# Mutating a nanobody against a clostridial DUF2922 protein

The target was a DUF2922 domain-containing protein from Clostridia.

Target sequence: MSKTLELIFVNTAGSKVTLRVAEPRDNLLESEVRAVMEQIVAKDIFTSPGGSLVGVAGARLVSRDVTEMDIV

Starting nanobody sequence: QVQLQESGGGLVQAGGSLRLSCAASGNTDSILVMGWYRQAPGKERELVASIFSIGIANYADSVKGRFTISRDNAKNTVYLQMNSLKPEDTAVYYCAAIDLRSPPFPLYDPRSYSYWGQGTQVTVSS

Backbone model:
């Protein structure tokens, strides 16, 4: 099972921009994720085709399971 | 308060590798970013690499592909793996940290960082 943390922002053009963090910590608090996202916006760290990130739209933890089917 | 302690500096031949460590102690729950600055003689401090508490890493263009920043969650320790070292990498390397109350300066601006280590010398001979 693999996990990805998706951080969803809005840029100056109003488009959503997603940053992905592979293998996030198991003990992440929602408050920590929000604080980091707010700092990412405040620190002007990333640029996108539609401009700088200006807002937080959401975050989600995505888990992927692979089960091989016995078809051979 | 947070204390930062660097280790791992030294003398290395060009093309070699070093691994720096920065251990954070004290009230570390408020730390959102840890990173490495360097300062060569006669030059300004420059951000080398940084890593957010959630694992997002950033690098200066001059070190991309050669340096890797990582963290050990259990030890509150950040590492800088420096490979393919060049003489121009010679500098004092400082660990620095941003807490959640940081003013709204950019990531590369030293004024964003509330805590600084004492520095460790890295010397790369040609």
């Amino acid at each position: 099972m693999s996990k990805t943390l998706e951080l969803i922002f809005v840029n100056t053009a109003g488009s959503k921009v997603t940053l992905r963090v592979a293998e996030p910590r198991d003990n992440l608090l929602e408050s920590e994720v929000r604080a980091v996202m707010e700092q990412i916006v405040a620190k002007d760290i990333f640029t996108s085709p539609g401009g700088s990130l200006v807002g937080v739209a959401g975050a989600r933890l995505v888990s992927r399971d692979v089960t091989e089917m016995d078809i051979v | 308060q947070v204390q930062l302690q660097e280790s791992g500096g030294g003398l290395v031949q060009a093309g070699g590798s070093l691994r720096l460590s920065c251990a954070a102690s004290g009230n570390t729950d408020s730390i959102l970013v840890m990173g490495w600055y360097r300062q060569a003689p006669g030059k300004e401090r420059e951000l080398v690499a940084s890593i957010f508490s959630i694992g997002i890493a950033n690098y200066a263009d001059s070190v991309k592909g050669r340096f890797t920043i990582s963290r050990d969650n259990a030890k509150n320790t950040v590492y800088l793996q420096m490979n393919s070292l060049k003489p121009e990498d010679t500098a004092v390397y400082y660990c620095a940290a941003i807490d959640l109350r940081s003013p709204p300066f950019p990531l590369y601006d030293p004024r964003s960082y509330s805590y600084w280590g004492q520095g460790t010398q890295v010397t790369v001979s040609s």

None of these binders was made or assayed, and all structures and binding effects are predictions.

## Round 1: A57I/P104R

A57I enlarged a side chain in the binder's CDR2 loop, and P104R put a positive charge in CDR3 (numbering is sequential along each chain). The starting nanobody had no reliable pose, so the old residues' contacts were unknown. The variant ranked about level with it, and the start remained the parent sequence. The new residues could not be placed with confidence either.

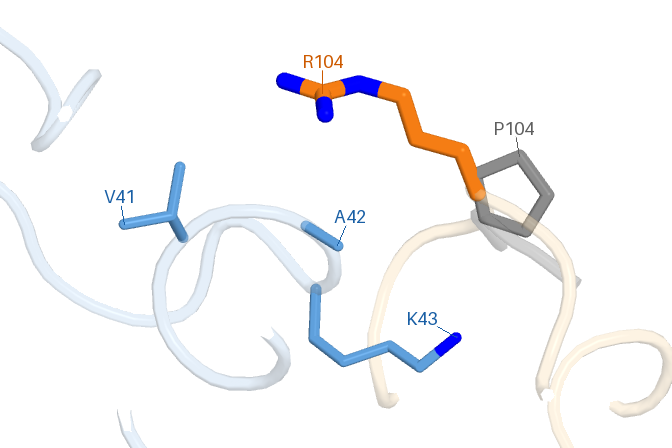
P104R is shown near target V41, A42 and K43, with the old side chain gray, the new one orange and target residues blue. Each close-up shows one of several predicted models, with close polar atoms joined by dashes; only those that persist from model to model count as bonds in the text.

## Round 2: P104R/Y108K

P104R was paired with Y108K, adding two positive charges at CDR3 positions with no known partners. Predicted binding was essentially unchanged, and neither mutation was kept. The pose remained uncertain.

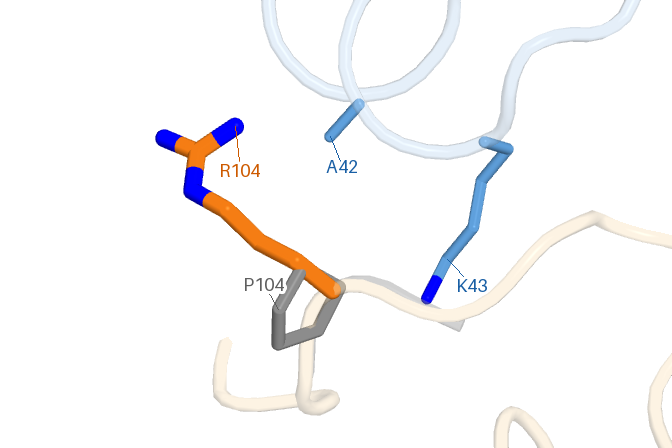
P104R is shown beside target A42 and K43.

## Round 3: S112D

Aspartate replaced S112, a CDR3 residue whose contacts were also undefined. The variant ranked lower than the parent sequence and was dropped. With no dependable pose for either design, contacts could not explain the loss.

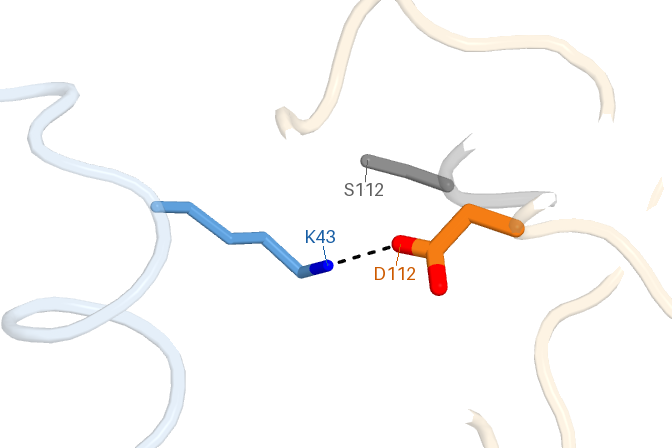
S112D is shown with target K43.

## Round 4: F52T

In CDR2, the aromatic F52, with no assignable contacts, became a small, polar threonine. This design was predicted to bind worse and was set aside. Its placement was unresolved, although the loss of a broad nonpolar surface may have mattered.

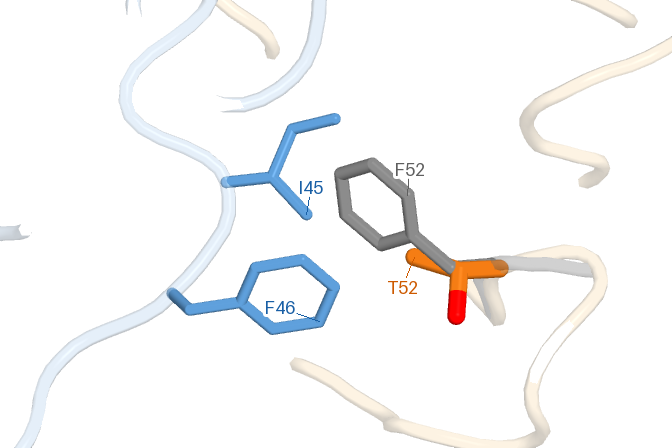
F52T is shown near target I45 and F46, with the old binder superimposed on the new pose.

## Round 5: F105G/Y108K

Two aromatic CDR3 residues without established contacts, F105 and Y108, became glycine and lysine. The pair ranked higher, and both mutations entered the parent sequence.

The nanobody now had a credible pose, in which G105 formed a hydrogen bond with target K43, backbone to backbone. K108 had no consistent partner. Glycine, having no side chain, may have let the loop approach closely enough for that bond, but neither mutation was tried alone.

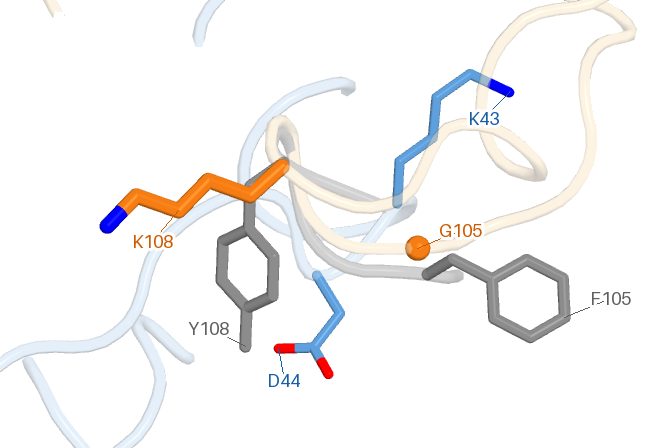
F105G/Y108K is shown with target K43 and D44, with the old binder superimposed on the new pose.

## Round 6: I54L

I54 in CDR2, which rested against target L28, E32 and V36, was changed to leucine. The variant was predicted to bind much worse and was rejected. It no longer had a well-defined pose. The two side chains are nonpolar isomers that branch at different carbons, so the site probably depended on shape as well as hydrophobicity.

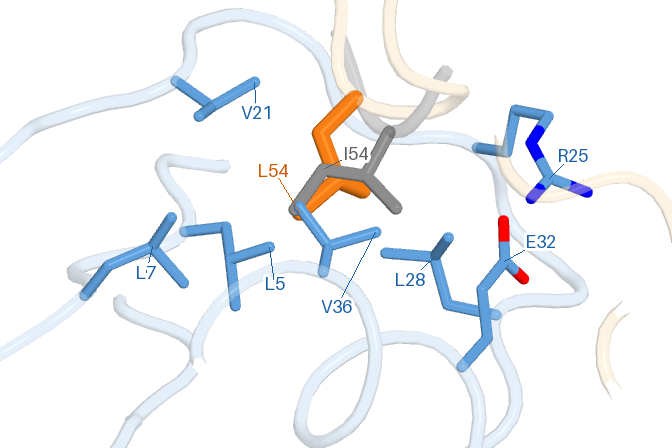
I54L is shown among target L7, L28, E32 and V36.

## Round 7: L32A/L100A

Two binder leucines were shortened to alanine. L32 in CDR1 had touched target V36, Q39 and K43, while L100 in CDR3 had touched target Q39 and made a backbone hydrogen bond to K43. The double mutant ranked far lower and was discarded.

No reliable pose remained. Trimming both side chains probably removed packing against the target helix, though the cost of each could not be separated.

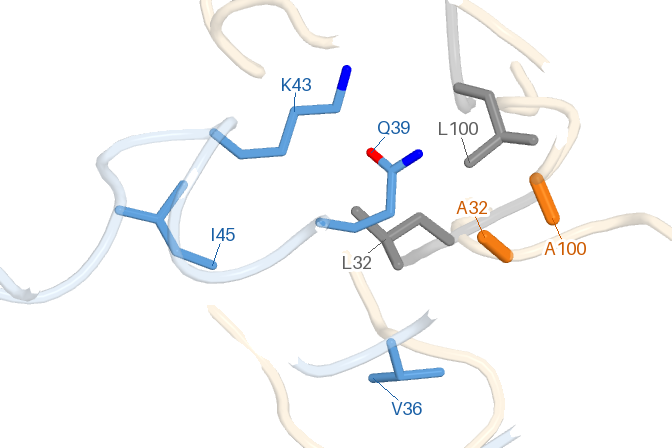
L32A/L100A is shown with target V36, Q39, K43 and I45.

## Round 8: I56M

Methionine replaced I56, a CDR2 residue lying against the target's strand residues L7 and V21. Predicted binding was much better, and I56M joined the parent sequence.

M56 retained the contact with target V21, gave up L7 and reached L19 and F46. Its longer, unbranched side chain probably fitted this nonpolar patch more readily than isoleucine, which branches next to the backbone.

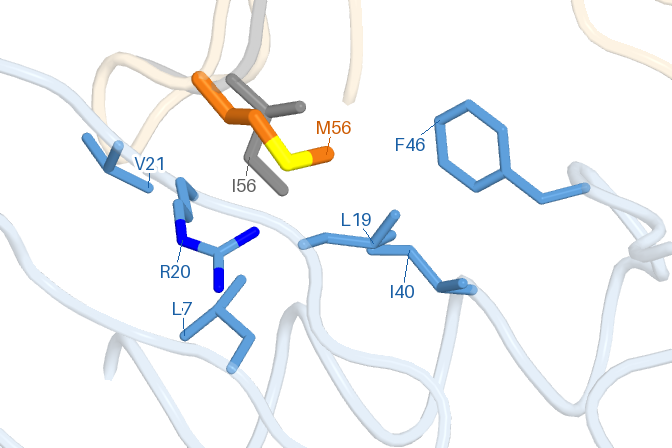
I56M is shown among target L7, L19, V21 and F46.

## Round 9: P104R

P104R was now tried alone, in a parent sequence whose proline lay against target K43. It ranked far lower and was not retained.

R104 touched target A42 instead, and binder D99 lost its backbone hydrogen bond to K43. Proline's rigid ring may have helped hold this loop in its docked shape. Such a role could have gone unnoticed in rounds 1 and 2, when there was no settled pose to disturb.

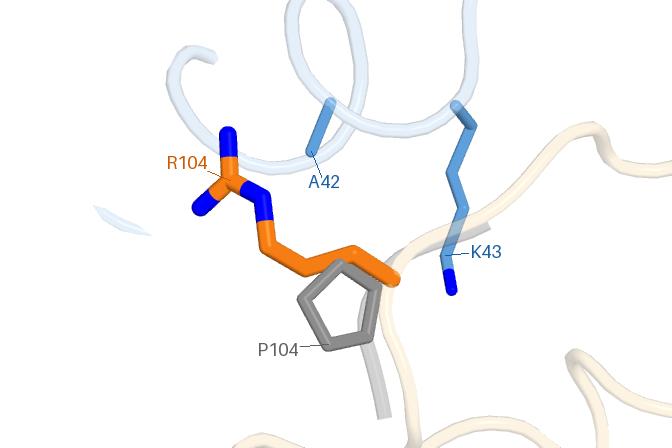
P104R is shown near target A42 and K43, with the old binder superimposed on the new pose.

## Round 10: P106R

P106 in CDR3, which only grazed target D44 and I45, was changed to arginine. This variant was predicted to bind better and became the parent sequence.

R106 formed a salt bridge with target D44, hydrogen-bonded to the D44 backbone and to target S52, and lay against F46. Arginine's long stem and charged tip probably suited this mix of nonpolar and polar partners. Binder D99 again lost its bond to target K43, so that loss alone was unlikely to explain round 9.

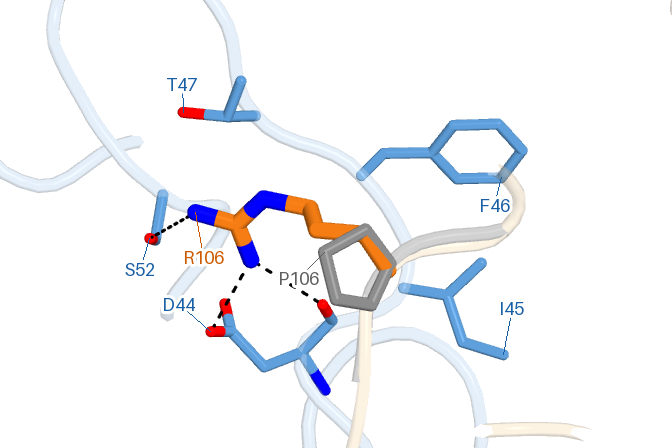
P106R is shown with target D44, I45, F46, T47 and S52.

## Round 11: D99L/G105Y

In CDR3, D99 became leucine and G105 became tyrosine. D99 had only brushed target K43, whereas G105 had shared a backbone hydrogen bond with it. The design ranked much lower, leaving the parent sequence unchanged.

Its pose was uncertain. A bulky ring at position 105 may have obstructed the close backbone approach, but D99L could also have contributed.

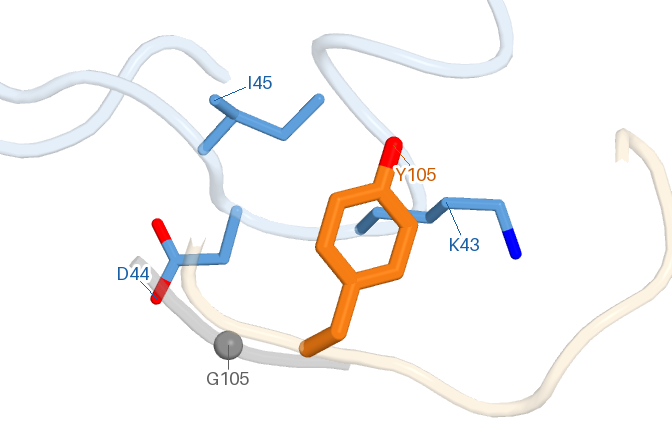
G105Y is shown beside target K43, D44 and I45.

## Round 12: L32I

Binder L32, in contact with target V36, Q39 and K43, was exchanged for isoleucine. The mutant was predicted to bind far worse and was dropped. It could not be docked with confidence. Moving the branch toward the backbone may have spoiled the fit against the helix, and a need for leucine here would also agree with round 7.

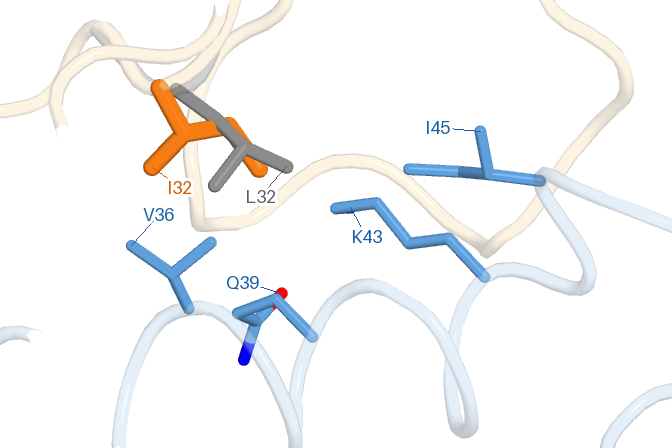
L32I is shown near target V36, Q39 and K43, with the variant superimposed on the earlier design's pose.

## Round 13: I54K

Lysine replaced I54, whose target neighbors were L28, V36 and the acidic E32. The variant ranked far below the parent sequence and was rejected. No trustworthy pose emerged. Although lysine could in principle pair with target E32, the cost of burying a charge beside L28 and V36 probably outweighed any attraction.

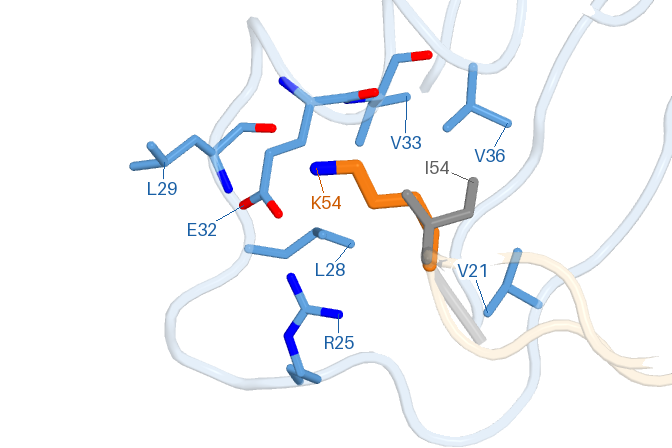
I54K is shown near target L28, E32 and V36, with the variant superimposed on the earlier design's pose.

## Round 14: D99S/G105I

D99, at the fringe of target K43, became serine, and G105, bonded to the K43 backbone, became isoleucine. Predicted binding was much worse, and neither mutation was kept.

As in round 11, the pose became unreliable. Both results were consistent with a need for glycine at 105, yet both variants also lacked D99, which may have supported the loop's shape.

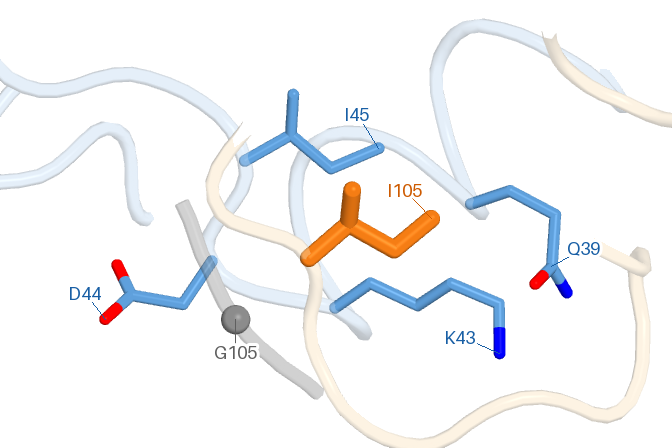
G105I is shown near target K43, D44 and I45, with the variant superimposed on the earlier design's pose.

## Round 15: M56L/A57I

M56, which touched target L19, V21 and F46, became leucine, while A57, with no persistent target contact, became isoleucine. The combination ranked higher and was adopted as the parent sequence.

L56 kept methionine's partners, I57 still made no lasting contact, and nearby I54 gained packing against target L7. The pair may have adjusted how CDR2 sat on the nonpolar surface, but neither mutation could be credited alone.

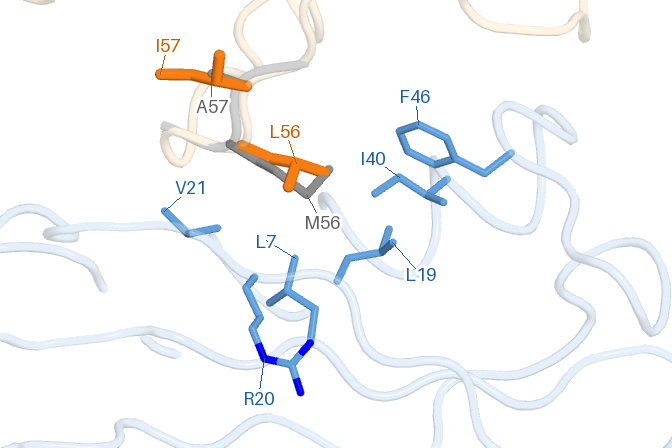
M56L/A57I is shown with target L7, L19, V21 and F46.

## Round 16: L56R

Arginine took the place of L56, which sat against target L19, V21 and F46. The variant was predicted to bind far worse, so leucine stayed.

R56 still touched target L19 and added a hydrogen bond to the R20 backbone, but it lost V21 and F46. Binder I54 also lost contact with target E32. The new bond apparently could not compensate for the packing that methionine and leucine had supplied.

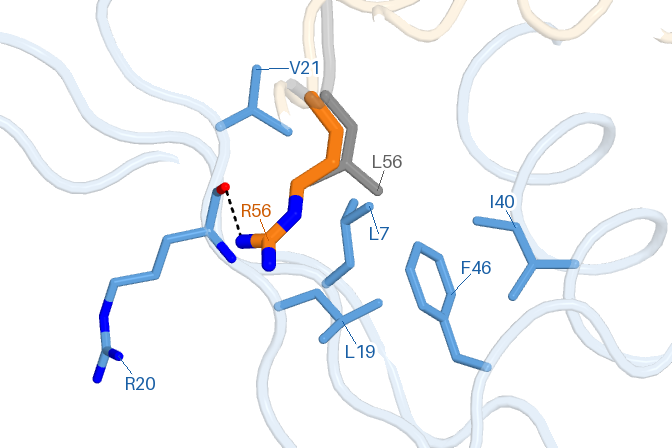
L56R is shown among target L19, R20, V21 and F46.

## Round 17: F52I/G55D

Binder F52, nestled against target I40, I45 and F46, became isoleucine, and G55, which skimmed target V21, became aspartate. This pair ranked much lower and was discarded.

I52 kept target I40 and F46 but lost I45, while D55 made only marginal contact with V21 and R25. Binder L32, I54 and N58 lost their respective contacts with target V36, E32 and F46. The missing ring, the charged replacement for a flexible glycine, or both may have shifted the wider interface.

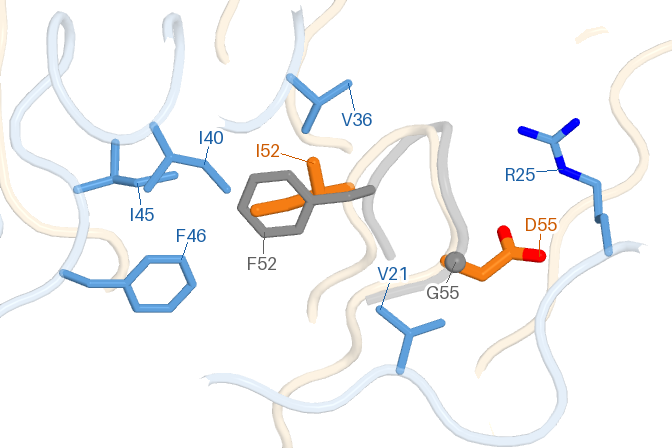
F52I/G55D is shown with target V21, R25, I40, I45 and F46.

## Round 18: I54Q/R106W

Glutamine replaced I54, and tryptophan replaced R106. I54 had touched target L7, L28, E32 and V36. R106 had made polar bonds to target D44 and S52 and lain against F46 and T47. The design was predicted to bind much worse, and the parent sequence stood.

The new contacts could not be reliably modelled. One mutation made a nonpolar position polar and the other removed the charge needed for a salt bridge, so either could have been responsible.

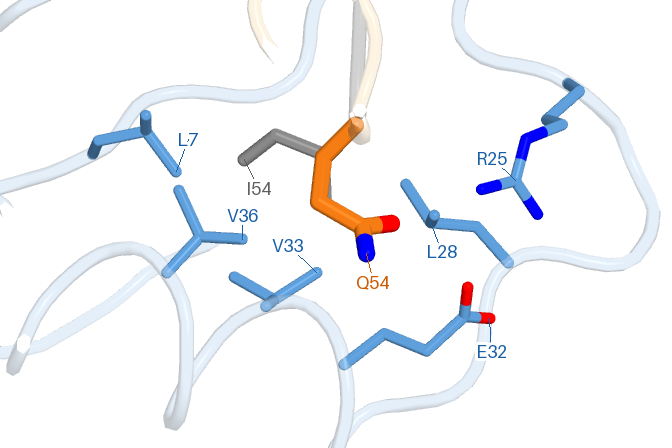
I54Q is shown near target L7, L28, E32 and V36, with the variant superimposed on the earlier design's pose.

## The final sequence: I56L/A57I/F105G/P106R/Y108K

The best design was the one from round 15. It had a confidently modelled interface and was predicted to bind far better than the starting nanobody.

Final sequence: QVQLQESGGGLVQAGGSLRLSCAASGNTDSILVMGWYRQAPGKERELVASIFSIGLINYADSVKGRFTISRDNAKNTVYLQMNSLKPEDTAVYYCAAIDLRSPPGRLKDPRSYSYWGQGTQVTVSS

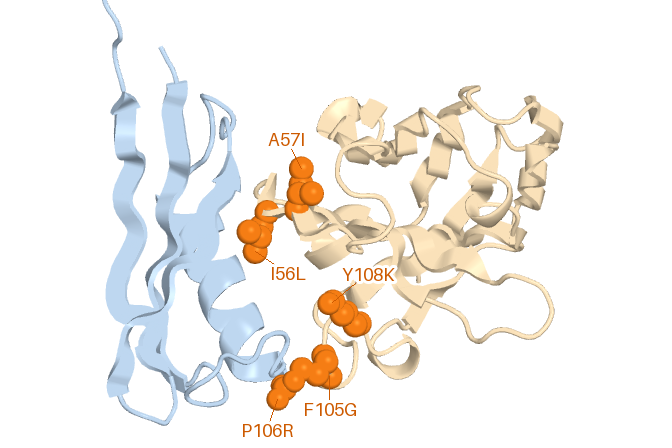
The whole final complex is shown with the target pale blue, the binder pale orange and the side chains that differ from the start as orange spheres.

## What the predictions favored

In CDR1 and CDR2, the predictions favored closely fitting nonpolar side chains. Binder L32 lay along the target helix, the F52 ring met target I40, I45 and F46, and I54 fitted among target L7, L28, E32 and V36. Position 56 did best with methionine or, alongside I57, leucine against target L19, V21 and F46. Binder S53 added a backbone hydrogen bond to target R25, and N58 touched target F46.

In CDR3, they favored a close backbone approach. In the final model, binder D99, L100, S102 and G105 made backbone hydrogen bonds to target K43, and L107 bonded to the backbone of target I45. The preferred loop had proline at 104, glycine at 105 and arginine at 106, where the positive charge could meet target D44.

The predictions argued against positive charges at binder positions 54, 56 and 104, and against even leucine–isoleucine swaps at 32 and 54. Removing the ring at 52 was also disfavored. On the less direct evidence of paired mutations, so were shortening L100, putting aspartate at 55 and replacing D99 while adding bulk at 105.